Mutations in a minibinder against a cyanobacterial globin

Our target is a globin domain-containing protein from Cyanophyceae.

Target sequence: MALQVEVLQETFQQIKEHTDEFAVSFYENLFHDYPHFQSLFARTNMTEQHKHLVRALMLTIENIRDQETVHDALEQLGARHVRYGALQEYYPDFCATLLKTFASSLGEKWTTEVEQAWIEAFEAISQLMLKGAEKIT

Starting binder sequence: LSSETLFFAASFGLAYAYFAIRAAAQRLLEEGASEEEADEYLKEAEEEDEEDMKELEQLVKESQ

A model of the two together, with the target as the first chain:
């Protein structure tokens, strides 16, 4: 599977100067669209949740193209994230909220082509999570 | 898979993992776990997440 890296990178570049606002909007959209998450995060420090999302997004934005020499290490790191079966349960809601938040942030720049590129990326990650879960079980 | 795909998956997966461990800890409480059990799960999961984040950051640094 080959991701449309240039499209994904351009999406990230559009939010680069607004990552804090993006993180706030993401969790607002999540709790609005999926109210059951409110109780799941009832005792969570949301400032820390926003900061972690920003940290991960910025890492992605700045580095997506330059990682060819670390393939095996990246595969092992990705496999560890699917270790908890419950983590896969929330993935569709997380991805749907991310798409909505990207769409709101990009406005007219959010095209069918951009949306499709992200859907393909989420599917690729889902397959890696399933592959990693199989190795653990 | 290309290294770009794997890097995207690893970095995006960290964003998702941190989101998911909080939800999982709260779910343990709702299913009857003690606060101590949920706190220990969260502490261990957050430590693993931070180690993974630092590993990814180090890999980026070494690739430059």
């Amino acid at each position: 599977m080959a991701l449309q890296v240039e499209v994904l990178q351009e999406t990230f570049q559009q939010i680069k100067e607004h990552t804090d606002e993006f993180a706030v909007s993401f969790y607002e959209n999540l709790f609005h669209d999926y109210p059951h998450f409110q109780s799941l995060f009832a005792r969570t420090n949301m400032t820390e949740q926003h900061k972690h999302l920003v940290r991960a997004l910025m890492l992605t934005i700045e580095n997506i193209r330059d990682q060819e020499t670390v393939h095996d290490a990246l595969e092992q790191l990705g496999a560890r994230h699917v270790r908890y079966g419950a983590l896969q349960e929330y993935y569709p809601d997380f991805c749907a909220t991310l798409l909505k938040t990207f769409a709101s942030s990009l406005g007219e720049k959010w095209t069918t082509e951009v949306e499709q590129a992200w859907i393909e990326a989420f599917e690729a990650i889902s397959q890696l999570m399933l592959k990693g879960a199989e190795k653990i079980t | 898979l290309s290294s770009e795909t794997l890097f995207f998956a690893a970095s995006f997966g960290l964003a998702y993992a941190y989101f998911a461990i909080r939800a999982a800890a709260q779910r343990l409480l709702e299913e009857g776990a003690s606060e101590e059990e949920a706190d220990e799960y969260l502490k261990e999961a957050e430590e693993e997440d931070e180690e993974d984040m630092k590993e990814l950051e180090q890999l980026v640094k070494e690739s430059q």

All the structures and binding outcomes here come from computation, and none from measurement.

1. We begin with F7Y/F12W, which is predicted to bind about as tightly as the starting design. Binder Y7 adds a hydrogen bond to the backbone of target L59, while binder W12 keeps target F94, L98 and I125 but exchanges other hydrophobic neighbours. The mutations could each be neutral, or they could cancel. The start remains the reference, our best design so far.

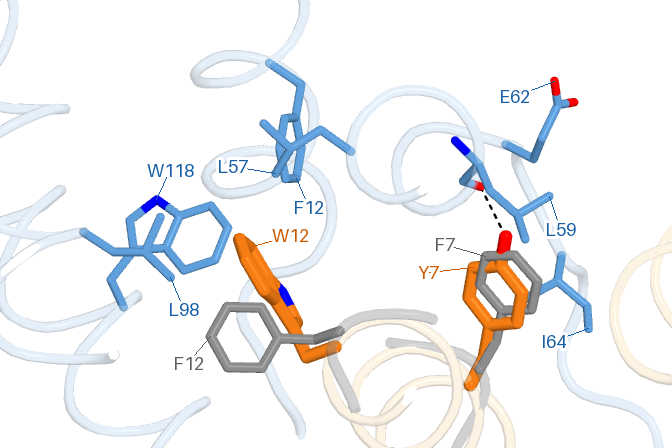
F7Y/F12W, with old side chains in gray, new ones in orange, and target F12, L57, L59, E62, I64, L98 and W118 in blue. In every panel, a dashed line is a polar contact in that particular model; the discussion ignores those that don't recur across predictions.

2. Next is G13V, and it is predicted to boost binding. The glycine, in the binder's first helix, only grazes target H81, whereas valine reaches target M129. A small hydrophobic side chain probably fills space that glycine leaves empty. We carry G13V forward in the reference.

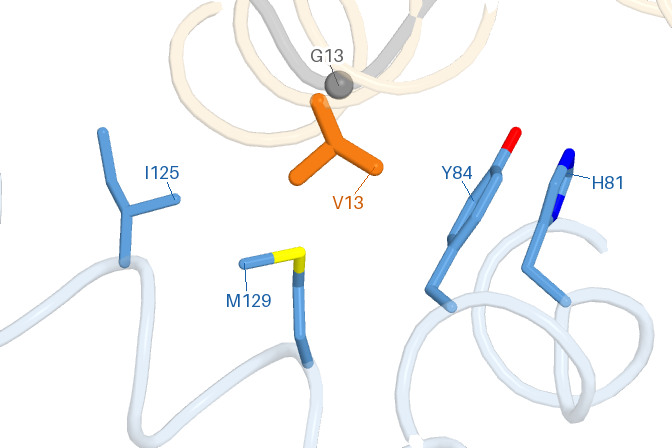
G13V beside target H81, Y84, I125 and M129.

3. M53F leaves predicted binding essentially unchanged. From the binder's second helix, methionine lies against target R55, A56 and L59. Phenylalanine keeps those and adds target H52, but binder E57 loses touch with target L59. Either hydrophobic side chain seems to serve, and we keep methionine.

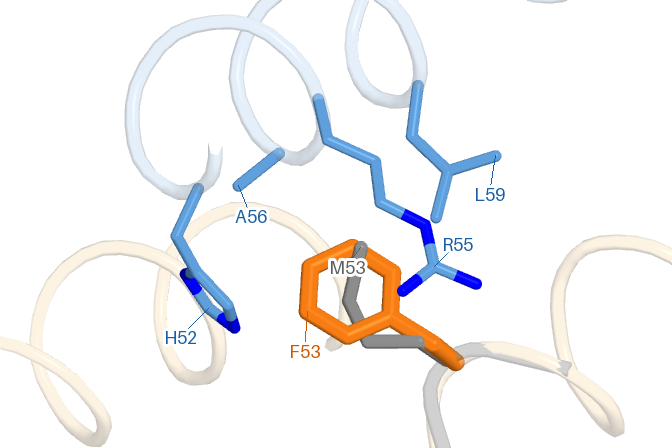
M53F with target H52, R55, A56 and L59.

4. The double mutant R22N/E57D is predicted to bind far more weakly. In the reference, binder R22 rests against target F41 and T44, and binder E57 forms a salt bridge with target R55. Both replacements are shorter, but the mutant cannot be placed reliably on the target, so we have no new contacts to explain the loss. Neither mutation is kept.

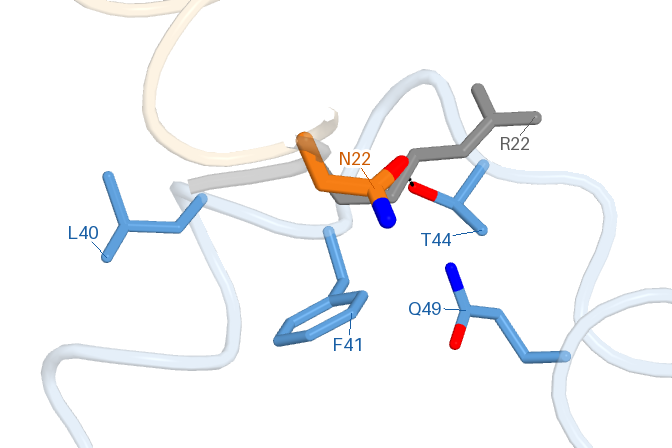
R22N with target L40, F41, T44 and Q49.

5. With D49I, the design is predicted to bind more tightly. The aspartate, on the second helix, hydrogen-bonds to target H52. Isoleucine gives that up and meets target Y84, as binder L14 now does too. Covering an aromatic ring may be worth more here than a polar bond for which water competes. D49I joins the reference.

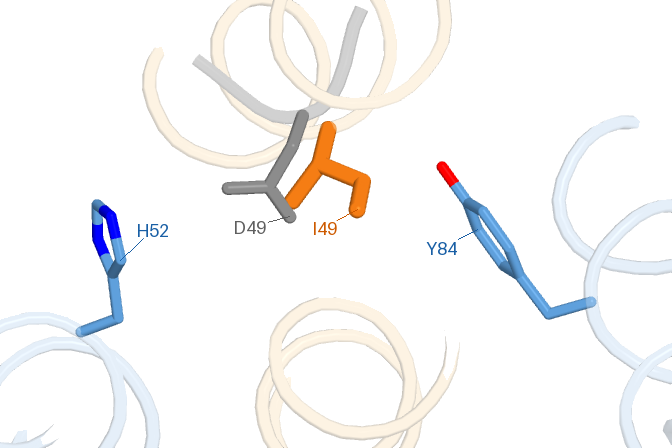
D49I near target H52 and Y84.

6. Now take R22P/A24Q, which is predicted to boost binding. Proline keeps arginine's contact with target F41 but loses target T44 and a hydrogen bond to target Q49. Glutamine lies against target L87 and Y90, which alanine hardly reaches, and hydrogen-bonds to that tyrosine. Proline usually strains a helix, so it is tempting to credit glutamine, but neither is tested alone. We do learn that the arginine is dispensable in this setting, and both mutations enter the reference.

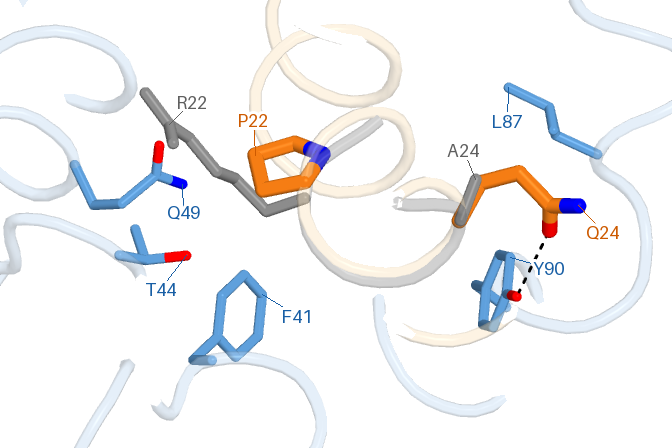
R22P/A24Q among target F41, T44, Q49, L87 and Y90.

7. Y16L is predicted to diminish binding sharply. This first-helix tyrosine sits among target L87, Y90, Y91, F94 and M129, and hydrogen-bonds to the target backbone at L87 and Y91. Leucine retains most of those neighbours but has no hydroxyl for the bonds. The site apparently needs a long aromatic side chain with a polar tip, and tyrosine stays.

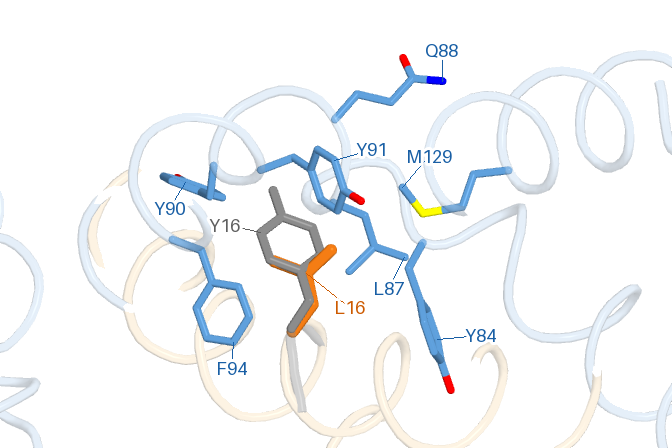
Y16L amid target Y84, L87, Q88, Y90, Y91, F94 and M129.

8. For S11L/S63F, the prediction is weaker binding. Leucine touches target L59 and T60, just as serine does. Near the binder's C terminus, phenylalanine keeps a backbone hydrogen bond with target R65 but shifts its packing from target I64 and R65 to Q67 and V70. Added bulk may fit poorly at either site, and we keep both serines.

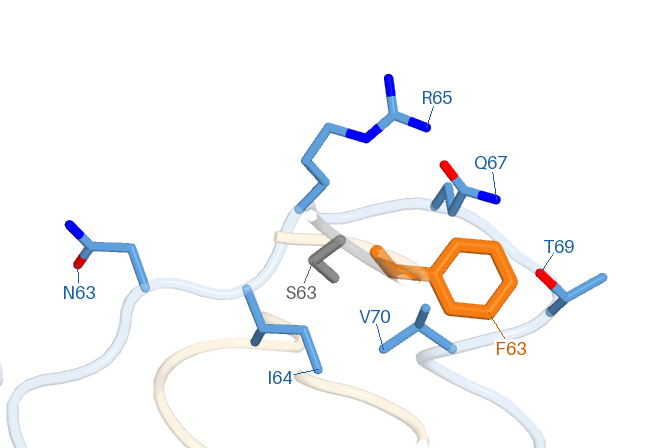
S63F alongside target N63, I64, R65, Q67, T69 and V70.

9. L14R makes little difference to predicted binding. The first-helix leucine leans on target H81, while arginine hydrogen-bonds to it and to the backbone of target L77. Meanwhile, binder D52 loses its own bond to that histidine, so gains and losses may balance. The reference is unchanged.

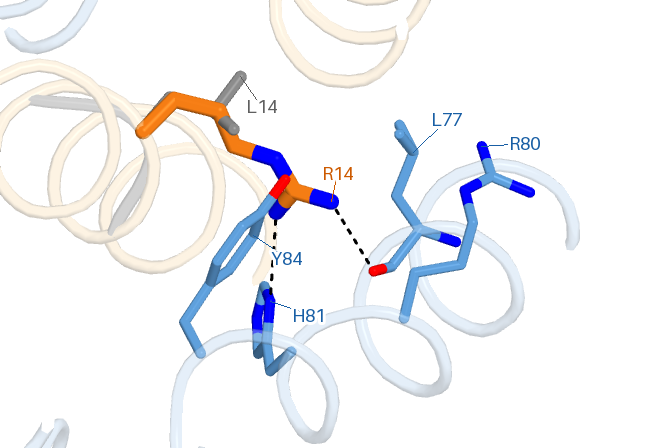
L14R with target L77, R80, H81 and Y84.

10. On its own, F12W is predicted to bind far more weakly than the reference. Binder F12 occupies a hydrophobic pocket lined by target Y91, F94, L98, W118, F122 and I125. Tryptophan gains target L57 but loses Y91 and F122, suggesting that the larger ring sits differently. Recall that the first mutant tolerates it. F7Y or the other differences in that background may accommodate the ring, but we cannot tell which. Phenylalanine stays.

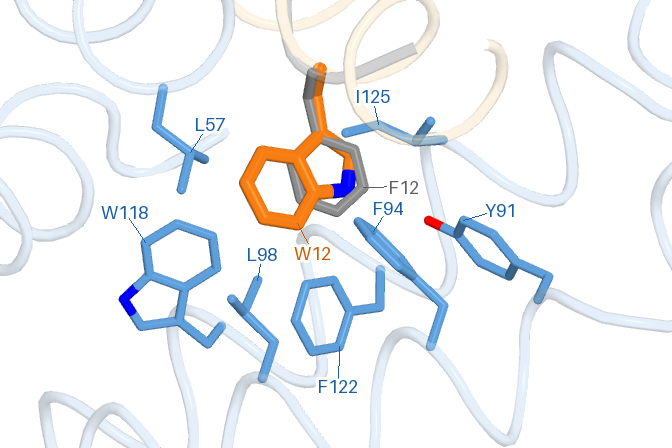
F12W among target L57, Y91, F94, L98, W118, F122 and I125.

11. S11T adds a methyl group and is predicted to diminish binding. Serine contacts target L59 and T60, whereas threonine touches target A56 instead. A branch so near the backbone may disturb how closely the first helix settles against the target. That would also fit the earlier mutant containing S11L. We retain serine.

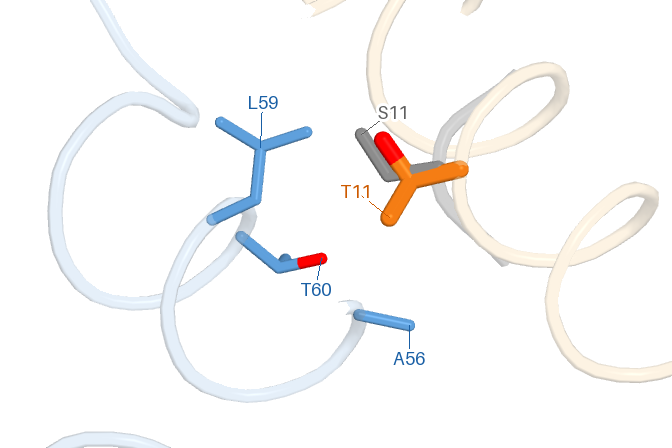
S11T next to target A56, L59 and T60.

12. With A23S, we get a design predicted to bind more weakly. Both side chains touch target L40 and Y90, so the direct contacts do not explain the result. Perhaps a hydroxyl is costly in this largely nonpolar spot; nearby, binder I21 and Q24 also lose some packing. The reference keeps alanine.

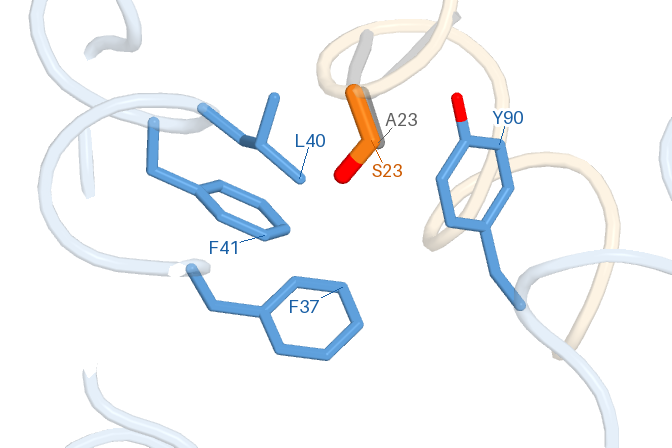
A23S with target F37, L40, F41 and Y90.

13. Y18I is predicted to diminish binding. Isoleucine preserves the contact with target H52 and the hydrogen bond from the binder's backbone to target Q49, but tyrosine's bond to target R55 disappears. A short, nonpolar side chain probably suits this polar patch less well, and the mutation is dropped.

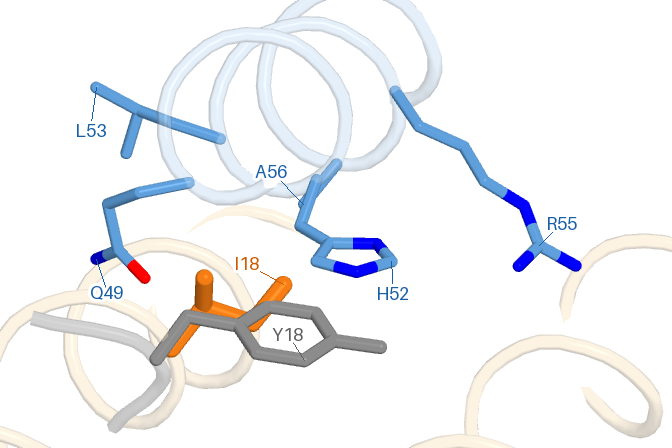
Y18I beside target Q49, H52, L53, R55 and A56.

14. E30S/D39Y changes both helices, and the mutant is predicted to bind more weakly. Binder E30 only brushes target S39 and L40, while binder D39 forms a salt bridge with target R43. Neither replacement holds a lasting contact. Losing the charge pair is a plausible cause, though the mutations are not separated. We take neither forward.

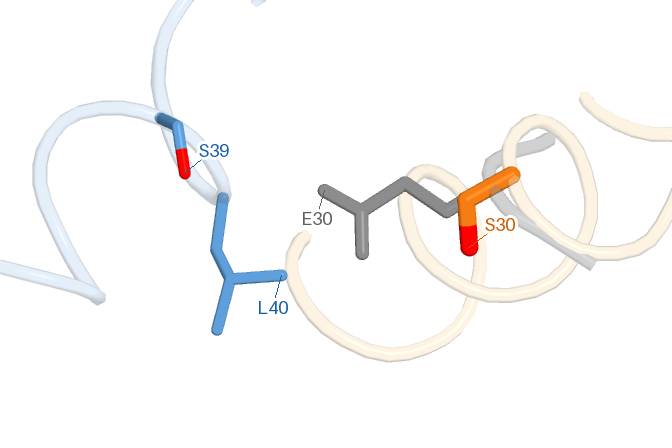
E30S near target S39 and L40.

15. Together, S3A/S63K are predicted to diminish binding. In the reference, binder S3 hydrogen-bonds to target D66, and binder S63 to the backbone of target R65. Alanine touches target Q67 and H71 instead, and lysine finds no stable partner. The serines appear to fasten both ends of the binder to one target loop, although we cannot divide the effect between them. Both remain.

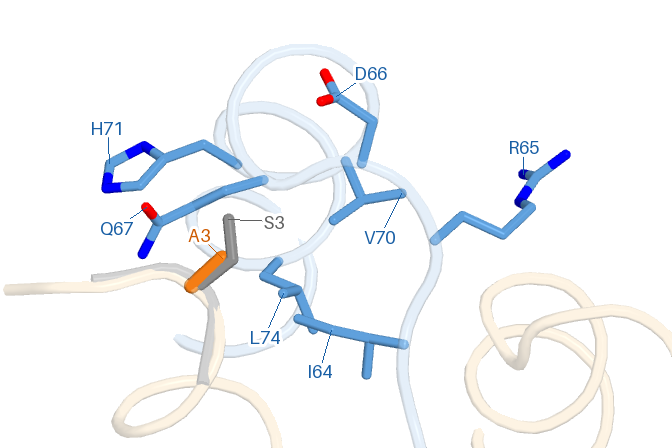
S3A with target I64, R65, D66, Q67, V70, H71 and L74.

16. Predicted binding holds roughly level with L29F. Leucine, late in the first helix, touches target R43. Phenylalanine makes no persistent contact, but binder Q26 picks up a hydrogen bond to that arginine. Either the leucine contact matters little or the new bond compensates. We stay with the reference.

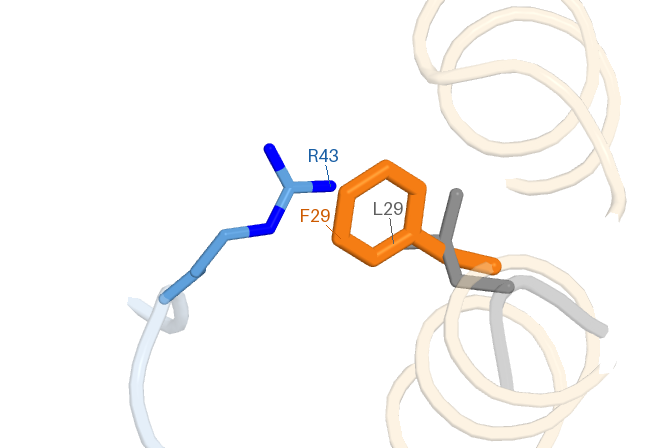
L29F and target R43.

17. The mutant V13G/Q26N is predicted to bind more weakly. Returning to glycine removes valine's contacts with target H81, Y84 and M129. Asparagine keeps glutamine's contact with target L40, bonds to its backbone and reaches target R43. Given what G13V does alone, the missing valine is the likelier cause, but Q26N may contribute. Neither is adopted.

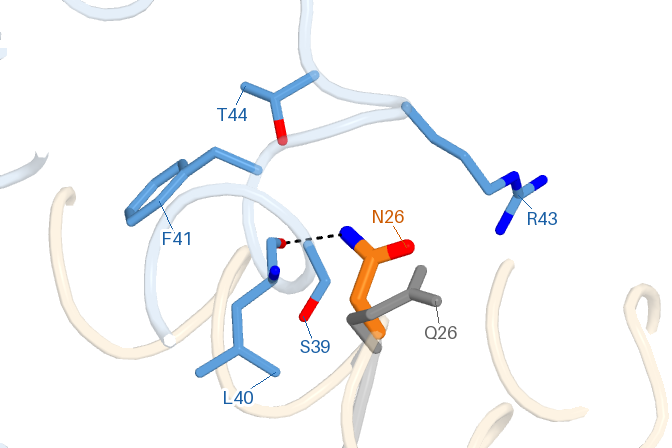
Q26N among target S39, L40, F41, R43 and T44.

18. L6K/S11D is predicted to diminish binding greatly. Binder L6 lies against target H71 and L74; lysine still contacts both and adds a salt bridge to target E75. Aspartate stays near serine's partners, touching target A56 and L59 and hydrogen-bonding to T60. Why don't the new bonds help? Partly burying charges beside leucines probably costs more than the bonds return, though either mutation could dominate. The reference stands.

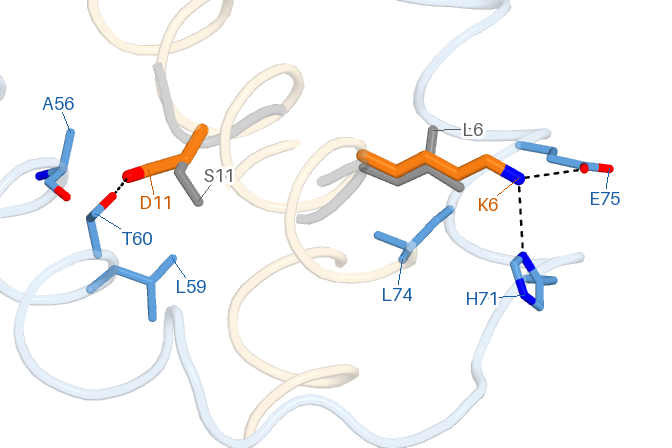
L6K/S11D with target A56, L59, T60, H71, L74 and E75.

Our best design overall carries G13V/R22P/A24Q/D49I. Its interface is modelled with confidence, and it is predicted to bind far more tightly than the start.

Final binder sequence: LSSETLFFAASFVLAYAYFAIPAQAQRLLEEGASEEEADEYLKEAEEEIEEDMKELEQLVKESQ

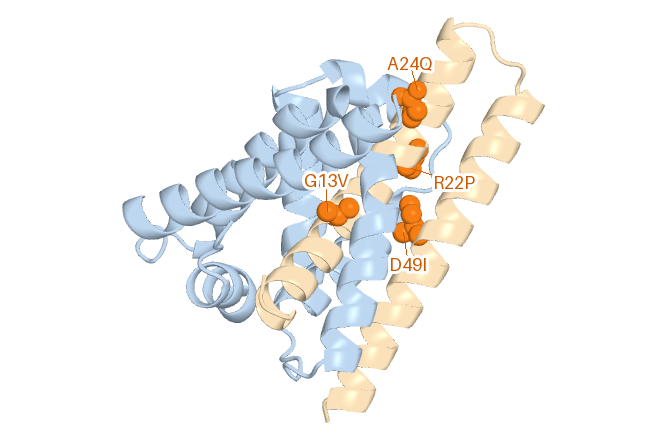
The final complex, with the target in pale blue, the binder in pale orange, and the G13V/R22P/A24Q/D49I side chains as orange spheres.

So what does this target want? The predictions favor a first helix that sets binder F7, F8, F12, Y16 and F19 against hydrophobic parts of the globin. The clearest evidence is for phenylalanine at position 12 and a tyrosine at 16 that bonds to the target backbone; F8 and F19 are judged from contacts alone. Around that core, the favored binder has valine at 13, isoleucine at 49, a hydrogen-bonding tyrosine at 18, and P22 paired with Q24. It keeps small residues at 11 and 23, serine and alanine respectively.

Paired mutations suggest, less firmly, preserving binder L6, the loop-binding S3 and S63, and the acidic D39 and E57 opposite target R43 and R55. Binder positions 14, 29 and 53 each tolerate the one alternative tried. Above all, the predictions favor leaving the fitted aromatics intact, avoiding bulk at position 11, and keeping new charge away from the leucine-lined surface facing binder positions 6 and 11.